# Substitutions in an antibody Fv against a TfoX C-terminal domain-containing protein

The target is a TfoX C-terminal domain-containing protein from unclassified Betaproteobacteria.

Target sequence (residues cited without a prefix): MGCPACGLEHGLPEADIPLADVPNLGKVSAGWLQQVGLRTFADLQAMGSVRAWLLIEALGIKPSLNLLYAMEGALHGSHWLEVKRQRKTELLTQLEASREQGLI

Starting Fv (heavy chain H: and light chain L:, each numbered sequentially): VH: QVQLQESGPGLVKPSQTLSLSCTVSGGSITGGLNFWSWIRQYPGKGLEWIGYILNEGATNYNPSLKSRITISQHTSENQFSLKLNSVTVADTAVYYCARKRVARRLTHAFDIWGQGTMVTVSS VL: QSVLTQPPSASGSPGQSVTISCTGTSSTIGDHDYVSWYQHHPGKAPKLIISEVSFRPSGVPDRFSGSKSGNTASLTVSGLQAEDEAEYYCSSLLPLGRRVFGGGTKLTVL

Every structure and binding outcome here is a computed prediction, and none comes from measurement.

## Mutant 1: H:Ala58→Trp and L:Gly97→Ile

H:Ala58 in CDR-H2 rests against Val36, and L:Gly97 in CDR-L3 shares a backbone hydrogen bond with Leu59. Together the substitutions are expected to lower affinity. The mutant cannot be placed on the target with confidence. Either larger residue may crowd a close approach.

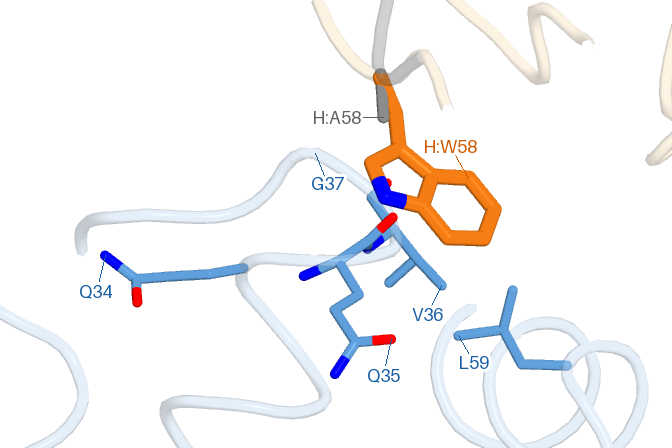
H:Ala58→Trp is laid onto the parent's pose near Gln35, Val36 and Gly37, with the old side chain gray, the new one orange and target residues blue. Dashes in these pictures mark polar contacts in a single prediction; the text counts only contacts that most of the models share.

## Mutant 2: H:Val102→Met

H:Val102 in CDR-H3 touches Ala58 on a target helix. Methionine is predicted to make the Fv bind much worse. No reliable pose emerges, but a long, flexible side chain may fit this spot less well than compact valine.

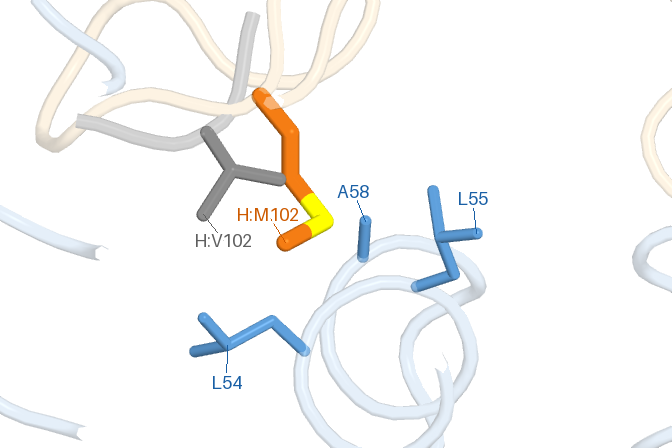
H:Val102→Met is shown with Leu54, Leu55 and Ala58.

## Mutant 3: L:His32→Asn

L:His32 in CDR-L1 has no consistent contact with the target. The modelled complex with asparagine is much tighter, and this mutant becomes the parent.

Asparagine makes no lasting contact either, but the CDR-H3 contacts change. H:Lys100 gains a hydrogen bond to the Ala58 backbone, while H:His108 moves its bond from there to the Glu57 backbone. H:Thr107 meets Ala58 as H:Val102 leaves it. The benefit is probably indirect, through how the loops settle.

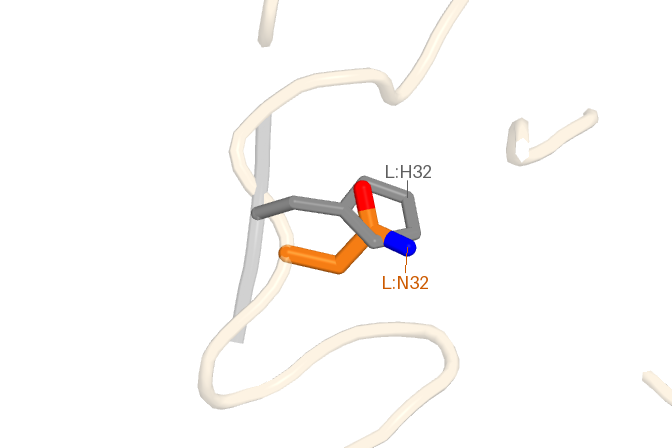
L:His32→Asn is shown with no target residue near enough to draw.

## Mutant 4: H:Phe35→Gln and H:His108→Gly

H:Phe35 in CDR-H1 covers Leu55, Ala58 and Leu59, while H:His108 bonds to the Glu57 backbone and lies against Ala58. Predicted affinity falls far below the parent's. Glutamine only grazes Ala58 and Leu59, glycine has no stable contact, and new CDR-H3 packing on Leu103 does not compensate. Losing two rings from a largely nonpolar patch is the likely cost, though their shares cannot be separated.

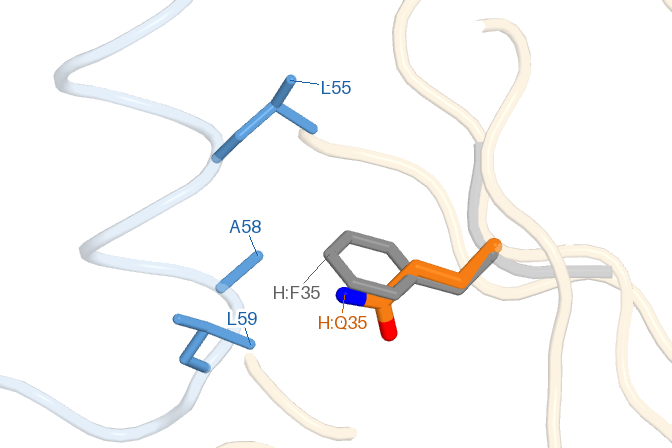
H:Phe35→Gln is shown with Leu55, Ala58 and Leu59.

## Mutant 5: H:Leu54→Ile and H:Lys100→Tyr

H:Leu54 in CDR-H2 contacts Val36, and H:Lys100 hydrogen-bonds to the Ala58 backbone. The pair is expected to reduce affinity sharply. Isoleucine keeps the Val36 contact, but tyrosine does not engage the target. L:Arg99 picks up a bond to Ala58, while packing contacts with Arg51, Leu54 and Leu59 are lost. Removal of lysine's slender hydrogen-bond donor is the likelier cause, although it is not tested alone.

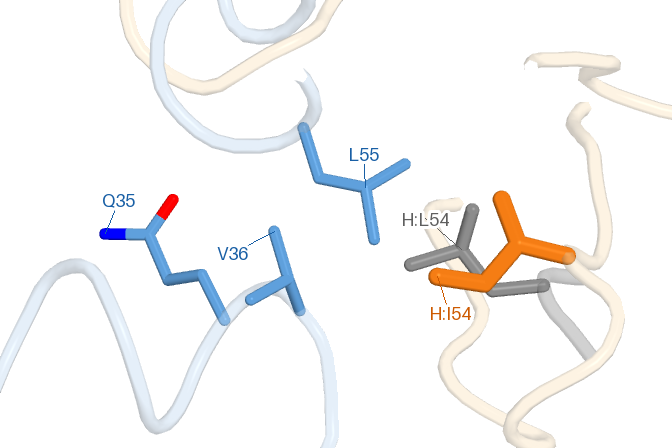
H:Leu54→Ile is shown with Gln35, Val36 and Leu55.

## Mutant 6: H:Lys100→Asn and L:Tyr34→His

H:Lys100 reaches the Ala58 backbone, and L:Tyr34 in CDR-L1 lies against Gly60 and Lys62. These substitutions make computed binding much worse. Neither new residue holds a contact, and the salt bridge from L:Asp33 to Lys62 disappears. Asparagine is probably too short to replace lysine, and the smaller histidine ring may leave Lys62 unsupported.

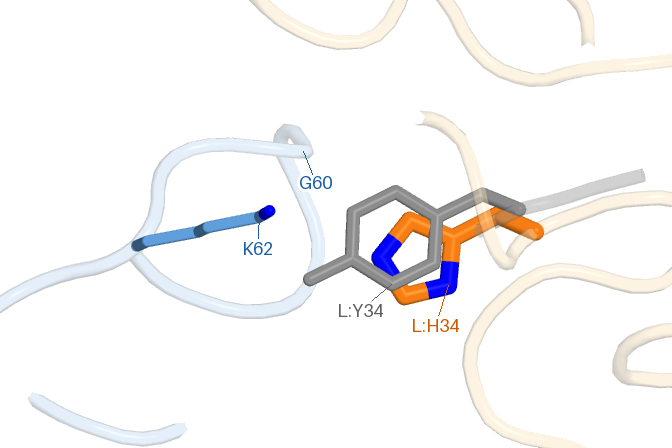
L:Tyr34→His is shown with Gly60 and Lys62.

## Mutant 7: H:Gly32→Gln

H:Gly32 in CDR-H1 only brushes Arg51. The glutamine mutant is modelled to bind far less tightly than the parent. The new side chain skims Met47 and Leu55, and neighbouring H:Leu33 loses its contact with Leu54. Glycine may permit a loop shape that positions that neighbour.

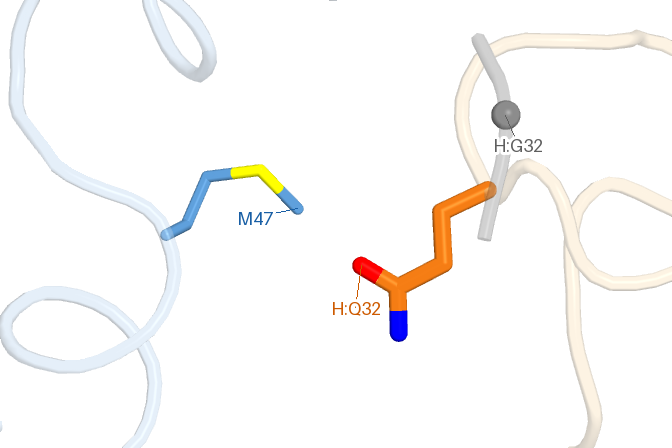
H:Gly32→Gln is shown near Met47, with the parent laid onto the mutant's pose.

## Mutant 8: L:Gly97→Leu

L:Gly97 bonds to Leu59, backbone to backbone. With leucine here, predicted affinity drops steeply. The binding geometry is uncertain, as it is with isoleucine in mutant 1. Both results suggest that this part of CDR-L3 needs glycine's small size or backbone freedom.

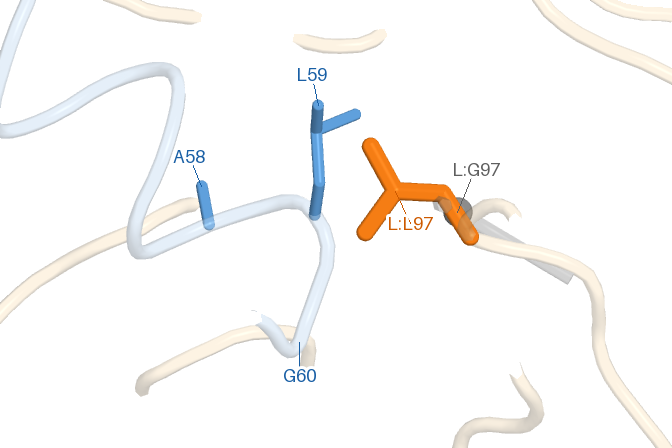
L:Gly97→Leu is laid onto the parent's pose beside Ala58, Leu59 and Gly60.

## Mutant 9: H:Gly31→Leu and L:Leu93→Trp

H:Gly31 in CDR-H1 makes no regular target contact, while L:Leu93 in CDR-L3 sits against Leu59 and Gly60. The substitutions are expected to lower affinity greatly. Without a dependable pose, contacts cannot explain the loss. Tryptophan may be too bulky, or leucine may distort CDR-H1.

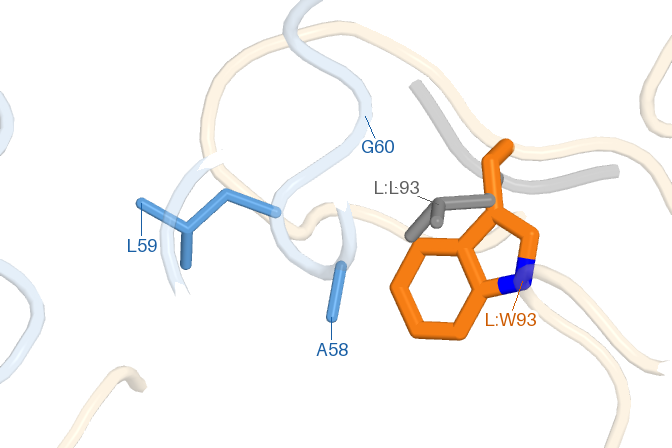
L:Leu93→Trp is shown with Ala58, Leu59 and Gly60.

## Mutant 10: H:Leu106→Phe and L:Leu96→Met

H:Leu106 in CDR-H3 lightly touches Leu103. L:Leu96 in CDR-L3 contacts Ile61 and shares a backbone hydrogen bond with Leu59. The changes are predicted to make the Fv bind worse. Methionine keeps the bond but trades Ile61 for Trp32 and Gln35, phenylalanine finds no steady partner, and L:Tyr34 loses Lys62. Either replacement could fit less snugly than leucine.

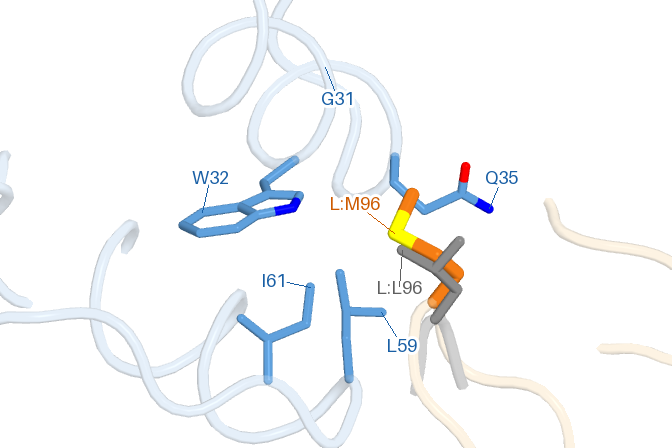
L:Leu96→Met is shown with Trp32, Gln35, Leu59 and Ile61.

## Mutant 11: H:Leu33→Trp

H:Leu33 in CDR-H1 lies across Arg51, Leu54 and Leu55. The modelled complex is about as tight as the parent's, and the substitution is not kept. Tryptophan retains Arg51 and Leu54 and exchanges Leu55 for Ser98, while H:Arg104 gains Leu103. The site seems to accept a larger hydrophobic group without rewarding it.

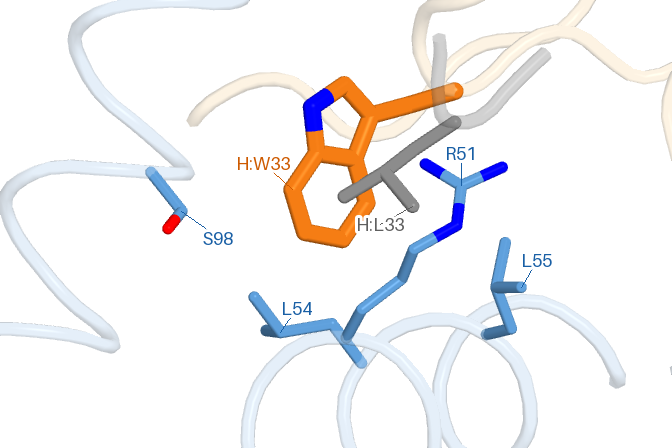
H:Leu33→Trp is shown with Arg51, Leu54, Leu55 and Ser98.

## Mutant 12: H:Leu54→Ile and H:Asn55→Leu

In CDR-H2, H:Leu54 touches Val36 and H:Asn55 has no persistent contact. Predicted affinity increases, and both substitutions pass into the new parent. Isoleucine stays on Val36, and leucine just reaches Met47. A nonpolar neighbour plausibly suits that methionine, but the contact is light and neither substitution can take sole credit.

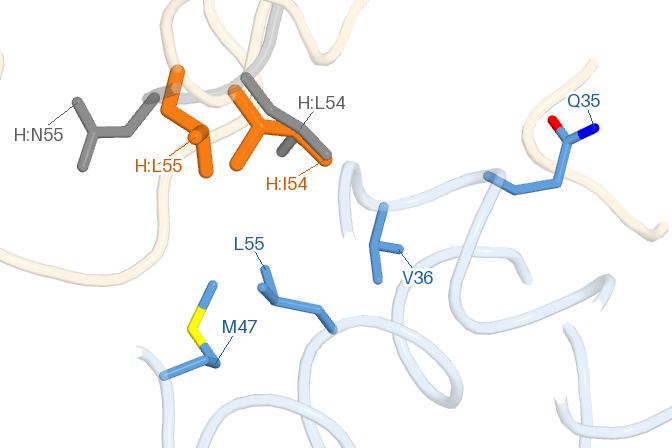
H:Leu54→Ile and H:Asn55→Leu are shown with Gln35, Val36, Met47 and Leu55.

## Mutant 13: H:Arg104→Lys and L:Tyr34→Asp

H:Arg104 in CDR-H3 packs along Arg99 and Glu100, with a backbone hydrogen bond to the first and a salt bridge to the second. L:Tyr34 contacts Gly60. The pair is expected to cut affinity severely.

Lysine has only a glancing contact with Glu96, as does aspartate with Gly60. The H:His108 bond to Glu57 and the L:Asp33 bridge to Lys62 also vanish. Positive charge alone may not replace arginine's broad guanidinium group, and aspartate lacks tyrosine's packing surface.

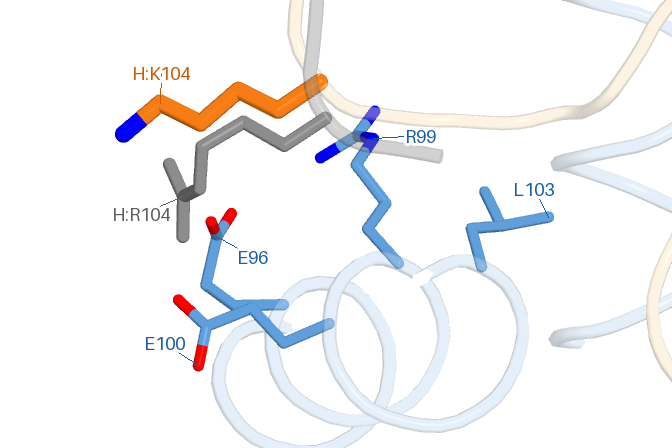
H:Arg104→Lys is shown with Glu96, Arg99, Glu100 and Leu103.

## Mutant 14: H:Leu106→Phe

In this parent, H:Leu106 packs against Leu103. Phenylalanine alone makes predicted binding much worse. The ring scarcely meets Leu103, H:Arg101 loses Gly102, and H:Leu33 loses Leu54. Shape appears to matter beyond hydrophobicity here, which also fits mutant 10.

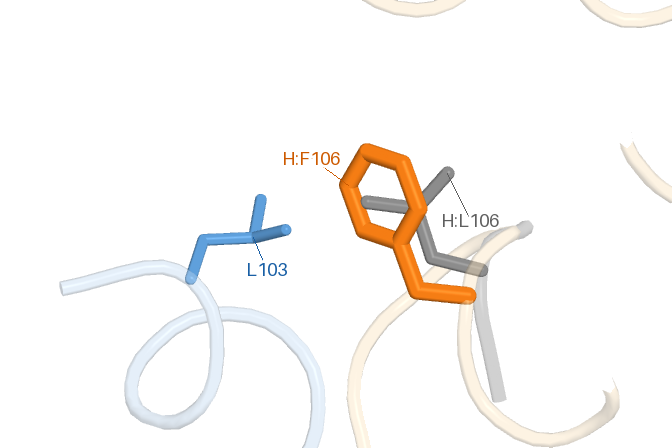
H:Leu106→Phe is shown with Leu103.

## Mutant 15: H:Ala103→Leu

H:Ala103 in CDR-H3 nestles against Gly102 and Leu103. The mutant is computed to bind less tightly than the parent. Leucine makes only faint contacts from Arg99 to Gly102. H:Arg101 and H:Leu106 lose their packing, although H:Leu33 gains Leu103 and H:Asn60 bonds to Gln35. The added bulk probably holds CDR-H3 away from the target's last helix.

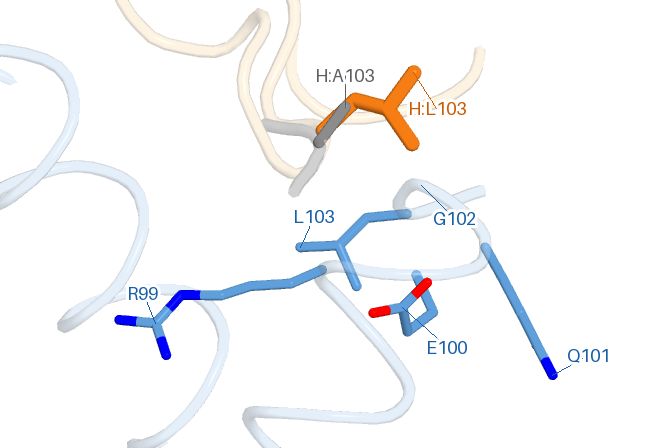
H:Ala103→Leu is shown with Arg99 through Leu103.

## Mutant 16: H:Glu56→Thr

H:Glu56 in CDR-H2 touches Met47 and pairs with Arg51 in the starting design, but has no steady contact in this parent. Predicted affinity rises with threonine, and the mutant becomes the parent. Threonine hydrogen-bonds to the Val36 backbone and rests on Gly37. A short hydroxyl-bearing side chain likely suits this exposed backbone better than a long, charged one.

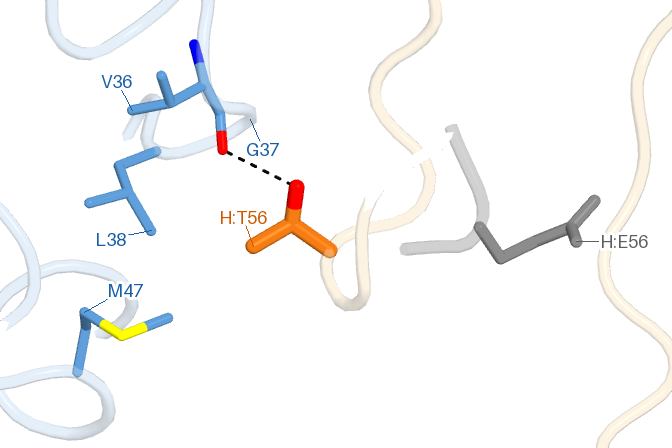
H:Glu56→Thr is shown near Val36, Gly37 and Met47, with the parent laid onto the mutant's pose.

## Mutant 17: H:Thr56→Phe and H:Ala103→Gln

H:Thr56 engages Val36 and Gly37, while H:Ala103 sits against Gly102 and Leu103. The substitutions are expected to lower affinity. Phenylalanine reaches Met47 but gives up the hydrogen bond, and glutamine only grazes Arg99, Gly102 and Leu103. Both may contribute, with glutamine echoing the loose fit of leucine in mutant 15.

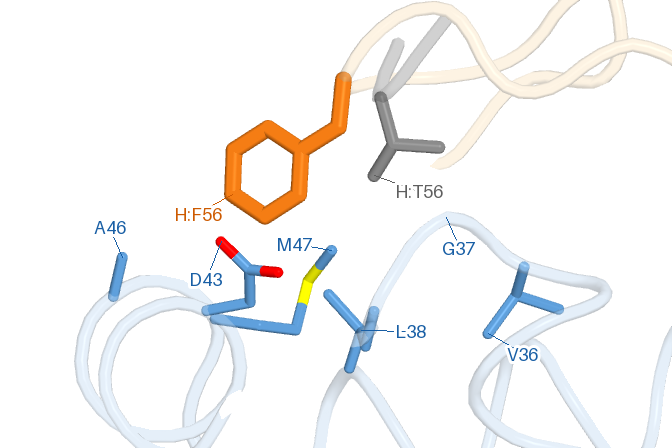
H:Thr56→Phe is shown with Val36, Gly37, Leu38 and Met47.

## The design carrying L:His32→Asn, H:Leu54→Ile, H:Asn55→Leu and H:Glu56→Thr

Mutant 16 is the best design overall. It is predicted to bind far better than the starting Fv, and its interface is modelled with confidence.

Final sequence: VH: QVQLQESGPGLVKPSQTLSLSCTVSGGSITGGLNFWSWIRQYPGKGLEWIGYIILTGATNYNPSLKSRITISQHTSENQFSLKLNSVTVADTAVYYCARKRVARRLTHAFDIWGQGTMVTVSS VL: QSVLTQPPSASGSPGQSVTISCTGTSSTIGDNDYVSWYQHHPGKAPKLIISEVSFRPSGVPDRFSGSKSGNTASLTVSGLQAEDEAEYYCSSLLPLGRRVFGGGTKLTVL

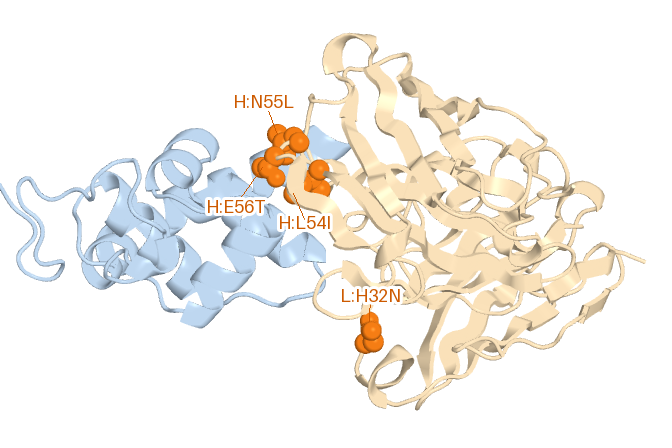
The whole final complex is shown with the target pale blue, the binder pale orange and the side chains that differ from the start as orange spheres.

## What the predictions favor

The predictions favor nonpolar packing and hydrogen bonds to backbone along the target's Leu54 to Gly60 stretch. H:Leu33, H:Phe35, H:Val102 and L:Leu93 supply the packing, with tryptophan tolerated in place of H:Leu33. The side chains of H:Lys100 and H:His108 and the backbones of L:Leu96 and L:Gly97 supply the bonds. Beside them, aromatic L:Tyr34 covers Gly60 and acidic L:Asp33 pairs with Lys62. Several of these preferences rest only on paired substitutions or modelled contacts.

Two further patches complete the site. At Val36, Gly37 and Met47, the models prefer aliphatic H:Ile54 and H:Leu55 with small, polar H:Thr56. At Arg99 to Leu103, they prefer small H:Ala103, the salt-bridging H:Arg104 and aliphatic H:Leu106. L:Asn32 gives the largest predicted gain without any steady contact of its own.

The predictions argue against enlarging H:Gly32, L:Gly97, H:Val102 or H:Ala103, and against phenylalanine in place of H:Leu106. On the weaker evidence of paired substitutions, they also discourage replacing H:Lys100 or H:Arg104, or giving up the rings of H:Phe35, H:His108 and L:Tyr34.